Editing an antibody Fv against a Paenibacillus DUF4287 protein

The target was a DUF4287 domain-containing protein from Paenibacillus, possibly just one domain of it. The binding site was mostly helical, with a few loop residues, and mixed hydrophobic side chains with polar and acidic ones.

Target sequence: MANTEEPRSYESRDIQVLSSIKPSEWTAIELKYHHKSMSELAPWLNEQGTYMHGQIIQEIERRGGLTL

Starting Fv: VH: QVQLPESGPRLVKPSETLSLTCSVSGESISDRLYVYTWIRQHPGKGLEWIGNIIPSVSENYSPSLKTRLTISIDTSKNQFYLRLNSATAADTAVYYCARMTIWYDEDTGELRTNQVWGQGTTVTVSS VL: DIVMTQSPLSLPVTPGEPASISCRSSQSLLDSKGYNRLDWYLQKPGQSPQLLIYLASNRESGVPDRFSGSGSGTYFTLKISRVEAEDVGVYYCMQIVQLPATFGQGTKVEIK

The predicted pose of the binder on its target:
Amino acid sequence: MANTEEPRSYESRDIQVLSSIKPSEWTAIELKYHHKSMSELAPWLNEQGTYMHGQIIQEIERRGGLTL
Amino acid sequence: QVQLPESGPRLVKPSETLSLTCSVSGESISDRLYVYTWIRQHPGKGLEWIGNIIPSVSENYSPSLKTRLTISIDTSKNQFYLRLNSATAADTAVYYCARMTIWYDEDTGELRTNQVWGQGTTVTVSS
Amino acid sequence: DIVMTQSPLSLPVTPGEPASISCRSSQSLLDSKGYNRLDWYLQKPGQSPQLLIYLASNRESGVPDRFSGSGSGTYFTLKISRVEAEDVGVYYCMQIVQLPATFGQGTKVEIK
Repeated sequence: MANTEEPRSYESRDIQVLSSIKPSEWTAIELKYHHKSMSELAPWLNEQGTYMHGQIIQEIERRGGLTL
Repeated sequence: QVQLPESGPRLVKPSETLSLTCSVSGESISDRLYVYTWIRQHPGKGLEWIGNIIPSVSENYSPSLKTRLTISIDTSKNQFYLRLNSATAADTAVYYCARMTIWYDEDTGELRTNQVWGQGTTVTVSS
Repeated sequence: DIVMTQSPLSLPVTPGEPASISCRSSQSLLDSKGYNRLDWYLQKPGQSPQLLIYLASNRESGVPDRFSGSGSGTYFTLKISRVEAEDVGVYYCMQIVQLPATFGQGTKVEIK
């Protein structure tokens, strides 16, 4: 319980794999985790990263939203 | 335990390319949204952010170095790289690589961070 | 670029006494989510920088509670309630609200 390391969803595939497929093919867990992560990394997202984050948000909205 | 040793030539001649490697151990660089960063420190001076890479997502470069600078990654070697073309004496510095993250801890509701820095490598640009 | 200005640049201290370092930014560091994207680092002699405080006021794991950060917008303070000999080194503030990330000039804390 004293572990301060970043948690990982064990059901999420590696970002290298996910980046090569459309967010429509991502699981809900993958969408939630990466949306949260990219929101916190927003200062570091260039145009490509911002576009990718937008695609994730659009898919979440297409599915009627996810509990955050 | 995650470690980020820097390596590369300690002496670079003017006009040549300064090339450094950061070897990541204890984690996969292709796994998560990590911010792998290069920072340098000129002799007797403060810290300067050079650029970073979020694998598969984003690359960012300091505007003052952008025309000479490339940051790249090789996921099969678990390494990321700094290449700075047309080196000058002004590029003499200690170079650090660092892994910078921030995430939301669902259990506590808090934002958390975990940074790991390399030990630094001194590069001298001189005839 | 956001300019980060630290004061003082040199801070001689006596062990056991408090210390305070300020950091001013040329633009607000408050992001759209209400976080101040300001970090504090310590670089001890001969070592790599280490994160002390993130998001203006949160201590990194393992950082003693004598270190505290405060401030918002364009003015931030790092305080050490009782300086110890191991606290000597150069302290840097850094913003990550917009690129390029920028550091203050550093504040050298040393035993007088």

All structures and outcomes here were predictions, with no experiment behind them. Binder residues carry HC or LC for heavy or light chain, and residues without a chain label belong to the target. Numbering runs sequentially along each chain, not by an antibody scheme.

At the start, both chains surrounded the target's Trp44. CDR-H1 lay against Glu6, Arg8 and Ile15, CDR-H2 ran past Asn46 and Gly49, and CDR-H3 and CDR-L1 met at Glu40. Each variant was made from the best design so far, called the parent sequence.

The first variant changed HC arginine 32 to lysine and LC arginine 37 to tyrosine, and was likely a poorer binder than the parent sequence. HC Arg32, in CDR-H1, had formed a salt bridge with Glu6 and hydrogen bonds to the backbone of Glu6 and Pro7. LC Arg37, in CDR-L1, had held both the side chain and backbone of Glu40. Lysine keeps the charge with fewer hydrogen-bond donors, while tyrosine drops it. The variant could not be placed reliably on the target, and either edit may have been responsible.

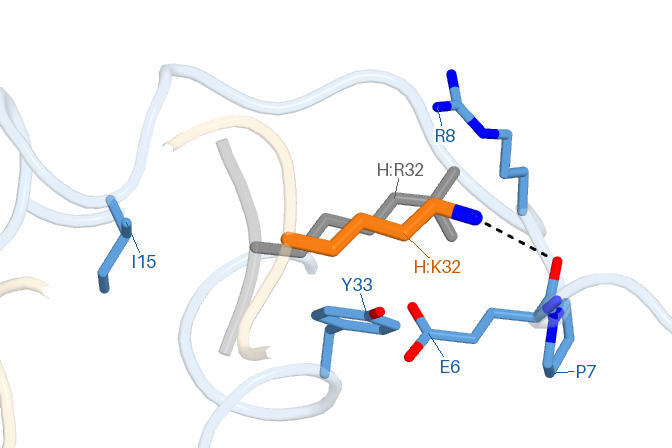
HC arginine 32 to lysine near Glu6, Pro7 and Arg8, with the old side chain in gray, the new one in orange and target residues in blue. Each close-up shows one of several predicted models, with close polar atoms joined by dashes; the text follows the consensus of the predictions, so the two can differ.

On a quick pass, HC tyrosine 34 to histidine with HC serine 58 to proline seemed to hurt predicted binding badly. HC Tyr34, in CDR-H1, had only grazed Glu6, whereas HC Ser58, in CDR-H2, had hydrogen-bonded to the side chain and backbone of Asn46. Proline has no hydroxyl and constrains the loop, which made it a suspect, but the edits were not separated and no trustworthy pose emerged.

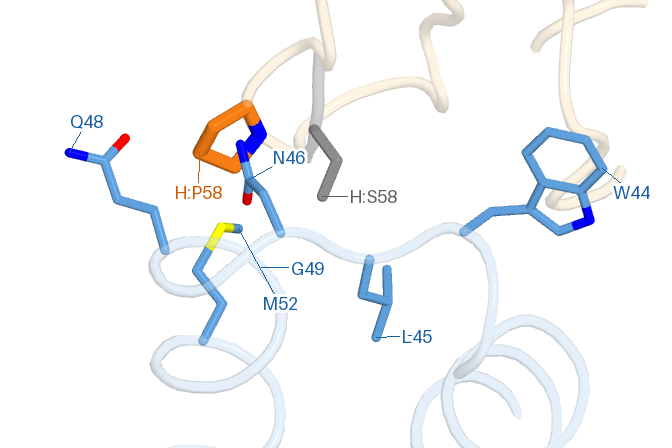
HC serine 58 to proline, with Trp44, Leu45, Asn46 and Gly49.

My guess from the modelling was that HC tyrosine 34 to threonine with HC isoleucine 54 to phenylalanine weakened binding. HC Ile54, in CDR-H2, had rested against Trp44, and a rigid ring may have crowded that spot. Shrinking HC Tyr34 could also have unsettled its own loop. The binding geometry was too uncertain to tell.

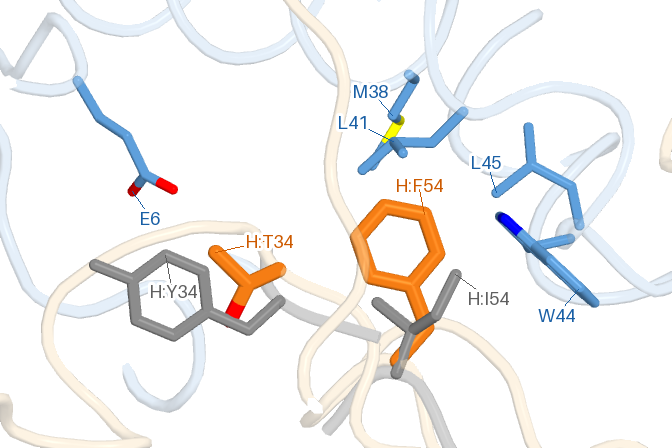
HC tyrosine 34 to threonine and HC isoleucine 54 to phenylalanine, with Glu6, Leu41, Trp44 and Leu45.

Following HC serine 58 to leucine alone, the complex was predicted to be far less stable. No dependable pose came out, but leucine cannot make the side-chain hydrogen bonds that serine had offered Asn46. It probably put hydrophobic bulk where the target's loop needed a polar partner.

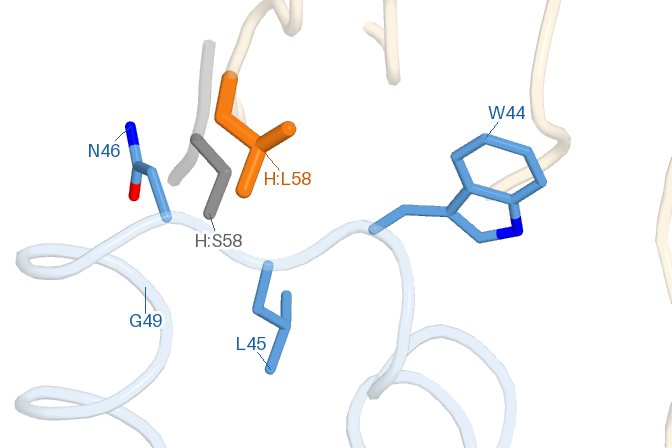
HC serine 58 to leucine beside Leu45, Asn46 and Gly49.

What HC isoleucine 54 to methionine did, basically, was reduce predicted binding sharply and leave the pose unresolved. Both residues are hydrophobic and similar in size, so the contact with Trp44 seemed to depend on shape. Isoleucine is branched and compact, while methionine is longer and more flexible.

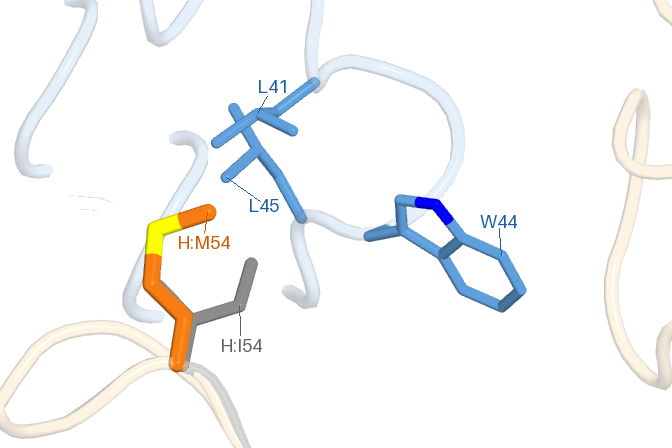
HC isoleucine 54 to methionine, laid onto the parent's pose, with Leu41, Trp44 and Leu45.

HC serine 58 to valine gave what was likely a much poorer binder than the parent sequence, with no convincing placement on the target. Valine is only modestly larger than serine, which suggested that losing the hydroxyl beside Asn46 mattered, although its branching may also have fitted badly.

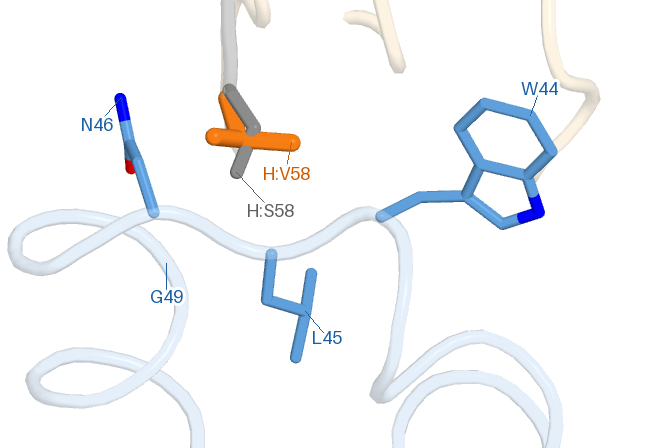
HC serine 58 to valine near Trp44, Leu45 and Asn46.

At first look, HC serine 58 to arginine seemed very damaging to predicted binding. Arginine can donate hydrogen bonds, but from the end of a long, positively charged side chain that probably overshot Asn46. The model settled on no reliable arrangement, so this was an inference from the serine's contacts.

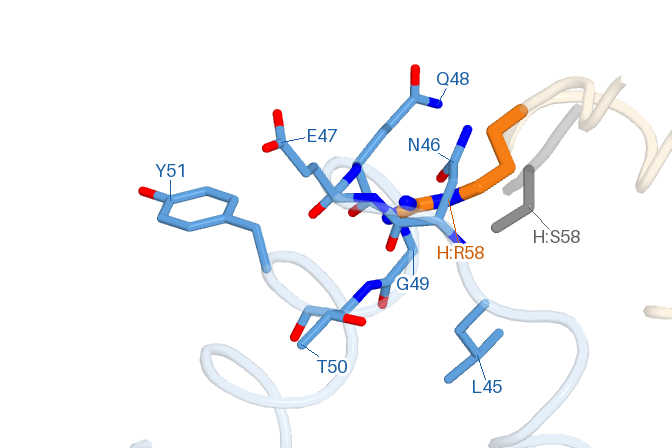
HC serine 58 to arginine, laid onto the parent's pose, with the target stretch from Leu45 to Tyr51.

I read the prediction for LC serine 61 to glycine as leaving binding about unchanged. The serine, in CDR-L2, had leaned on Thr4 near the target's N-terminus, and glycine only brushed it. That peripheral contact apparently contributed little, and the parent sequence was kept.

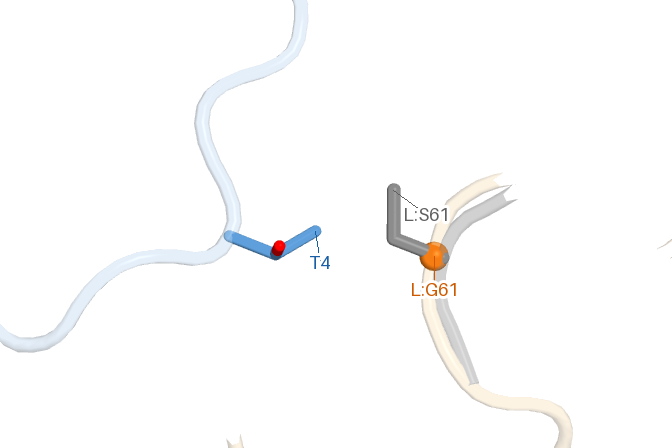
LC serine 61 to glycine next to Thr4.

After HC serine 58 to aspartate, the modelled complex was about equally stable. Aspartate still sat against Asn46 and hydrogen-bonded to its backbone, trading the bond to its side chain for one to the Gly49 backbone. Elsewhere, HC Val57 lost its backbone bond to Gly49 and LC Arg37 its salt bridge with Glu40, while HC Met100 reached Trp44 and HC Ser56 reached Ile15. A short, polar side chain seemed to be what this position required, but the edit offered no gain and was not kept.

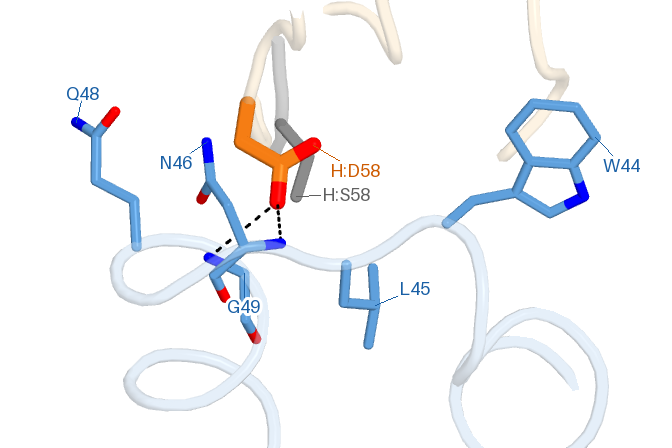
HC serine 58 to aspartate, with Asn46, Gln48 and Gly49.

The effect of HC arginine 32 to histidine was to lower predicted binding, with no well-defined pose. Histidine is shorter and mostly neutral, so it probably could not reproduce the salt bridge with Glu6 or reach the neighbouring backbone. This showed that an edit here could be costly without any change to LC Arg37.

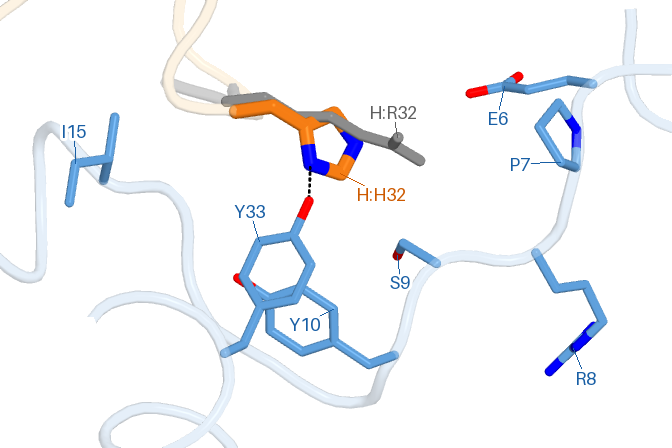
HC arginine 32 to histidine near Glu6, Pro7, Arg8 and Tyr33.

HC methionine 100 to phenylalanine produced what was likely a far better binder, and it became the parent sequence. This CDR-H3 methionine had made no consistent contact with the target, whereas phenylalanine packed against Trp44. A flat, hydrophobic ring plausibly completed the pocket around the indole. HC Ser56 and HC Val57 also picked up Ile15, and the HC Tyr104 backbone bonded to Glu40. Those gains came as HC Ser30 and HC Asp31 lost their backbone bonds to Ile15 and HC Trp49 lost touch with Trp44.

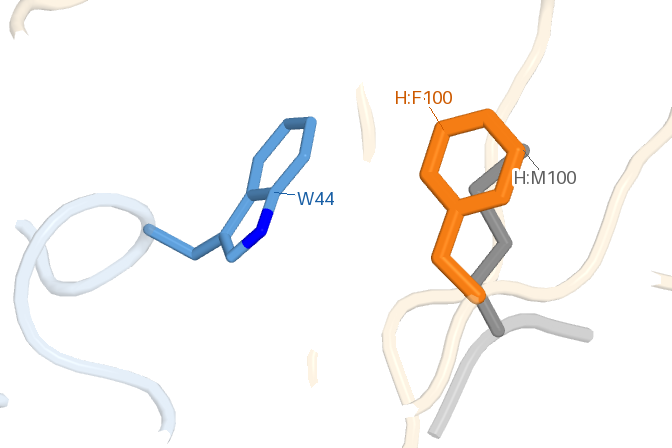
HC methionine 100 to phenylalanine beside Trp44.

On a quick pass, HC isoleucine 102 to threonine seemed neutral for predicted binding and was not kept. The isoleucine, in CDR-H3, had lain against Glu40, which threonine hardly reached. A hydrophobic contact with an acidic residue was apparently cheap to give up.

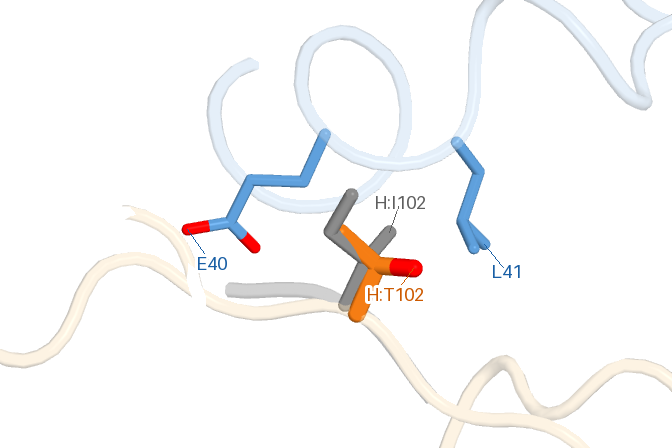
HC isoleucine 102 to threonine, with Glu40 and Leu41.

My reading was that HC isoleucine 102 to serine strengthened predicted binding, and the edit was carried forward. Serine stayed against Glu40, HC Tyr104 now packed there too, and HC Val35 took over Leu41 from HC Leu33. HC Asp31 also no longer sat close to the like-charged Asp14. Since threonine had not helped, polarity alone was an unlikely explanation. A small, unbranched side chain may have let the loop settle more closely.

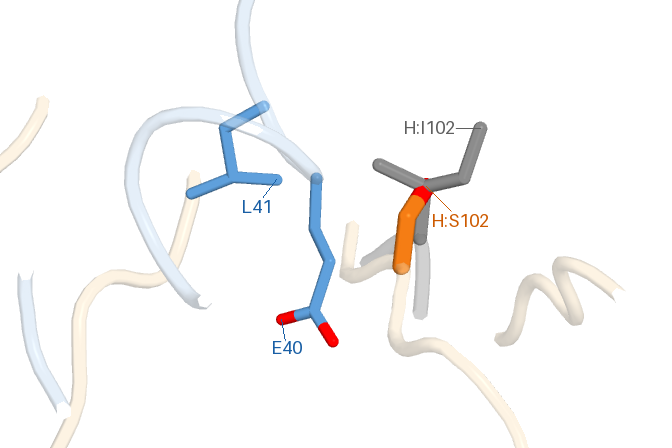
HC isoleucine 102 to serine next to Glu40 and Leu41.

With HC valine 57 to histidine, the complex was predicted to be much less stable. The CDR-H2 valine had touched Ile15 and Met38. Histidine kept Met38 and the backbone bond to Gly49 but exchanged Ile15 for Met52, while HC Ser30 gained a hydrogen bond to Asp14. These modest changes did not fully explain so large a drop, though a polar ring may have been a poor match for that hydrophobic patch.

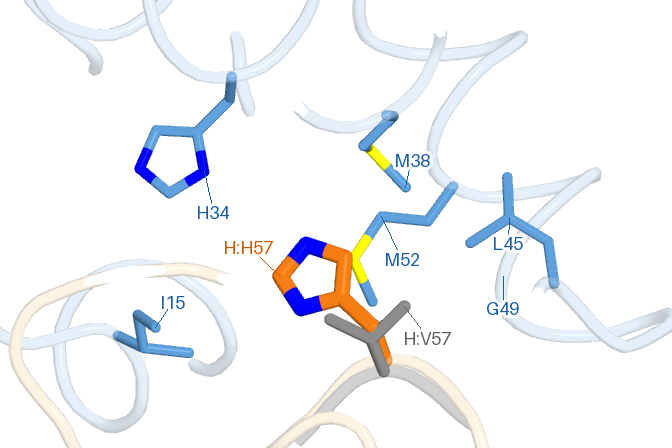
HC valine 57 to histidine among Ile15, Met38, Gly49 and Met52.

What HC proline 55 to tyrosine and HC glutamate 59 to threonine did together was boost predicted binding, so both CDR-H2 edits entered the parent sequence. Proline had scarcely reached Ile15. Tyrosine lay across Asp14, Ile15 and Gln16 and hydrogen-bonded to Asp14 and Gln16, while threonine kept the backbone bond to Asn46 that glutamate had made. Contacts also formed between HC Ser56 and Gln16 and between HC Ser58 and Leu45, and the salt bridge from HC Asp31 to Arg8 was among the losses. Tyrosine made the more visible change, but neither edit was tested alone.

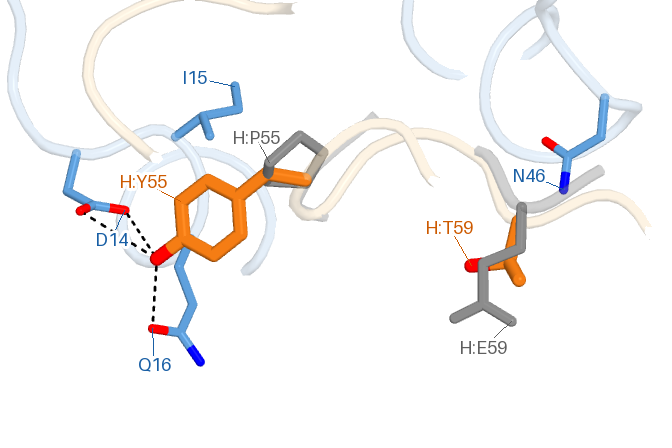
HC proline 55 to tyrosine and HC glutamate 59 to threonine, with Asp14, Ile15, Gln16 and Asn46.

HC phenylalanine 100 to histidine was likely a far poorer binder than the parent sequence. Histidine still touched Trp44, but the Fv shifted on the target. HC Tyr55 lost its hydrogen bonds to Asp14 and Gln16, and CDR-H1 regained some early contacts, including the unfavourable approach of HC Asp31 to Asp14. The smaller, more polar ring apparently could not hold the pose that phenylalanine supported.

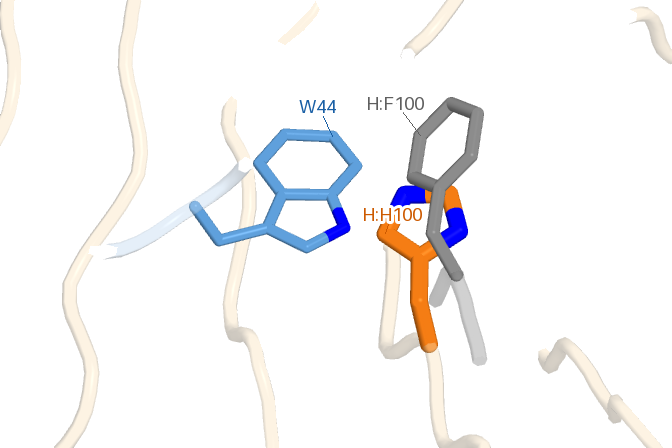
HC phenylalanine 100 to histidine against Trp44.

At a glance, HC arginine 112 to histidine seemed to make little difference to predicted binding, and it was not kept. Neither side chain at this CDR-H3 position made lasting contact with the target, which fitted the result.

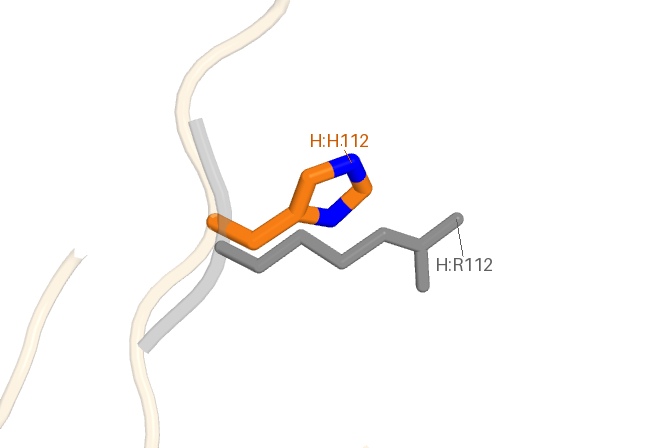
HC arginine 112 to histidine, with no target residue close enough to draw.

The best design overall carried HC proline 55 to tyrosine, HC glutamate 59 to threonine, HC methionine 100 to phenylalanine and HC isoleucine 102 to serine. It was predicted to bind far better than the starting Fv, with a confidently modelled interface.

Final Fv: VH: QVQLPESGPRLVKPSETLSLTCSVSGESISDRLYVYTWIRQHPGKGLEWIGNIIYSVSTNYSPSLKTRLTISIDTSKNQFYLRLNSATAADTAVYYCARFTSWYDEDTGELRTNQVWGQGTTVTVSS VL: DIVMTQSPLSLPVTPGEPASISCRSSQSLLDSKGYNRLDWYLQKPGQSPQLLIYLASNRESGVPDRFSGSGSGTYFTLKISRVEAEDVGVYYCMQIVQLPATFGQGTKVEIK

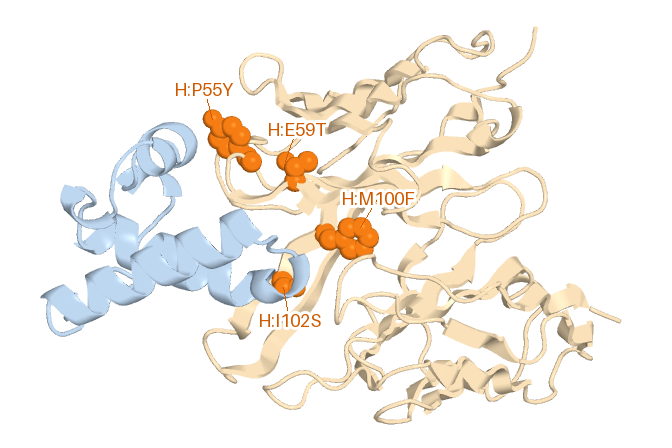
The whole final complex, with the target in pale blue, the binder in pale orange and the side chains that differ from the start as orange spheres.

Above all, the predictions favored a snug, largely hydrophobic pocket for the target's Trp44. HC Phe100 and HC Ile54 lined it, along with HC Val35, HC Asn52, LC Ile96 and LC Leu99. Beside Asn46 they favored a short hydrogen-bonding side chain, serine or aspartate at HC 58, and beside Met38 the compact, nonpolar HC Val57. HC Tyr55, introduced with HC Thr59, covered Asp14 through Gln16, and a small serine suited HC 102.

The predictions argued against histidine at HC 57 or HC 100, methionine at HC 54, and hydrophobic or long side chains at HC 58. Replacing HC Arg32 was also unfavourable in the starting design, although its contacts were absent from the final interface. LC 61 and HC 112 tolerated the edits tried, so the positions to protect were those around Trp44 and along CDR-H2.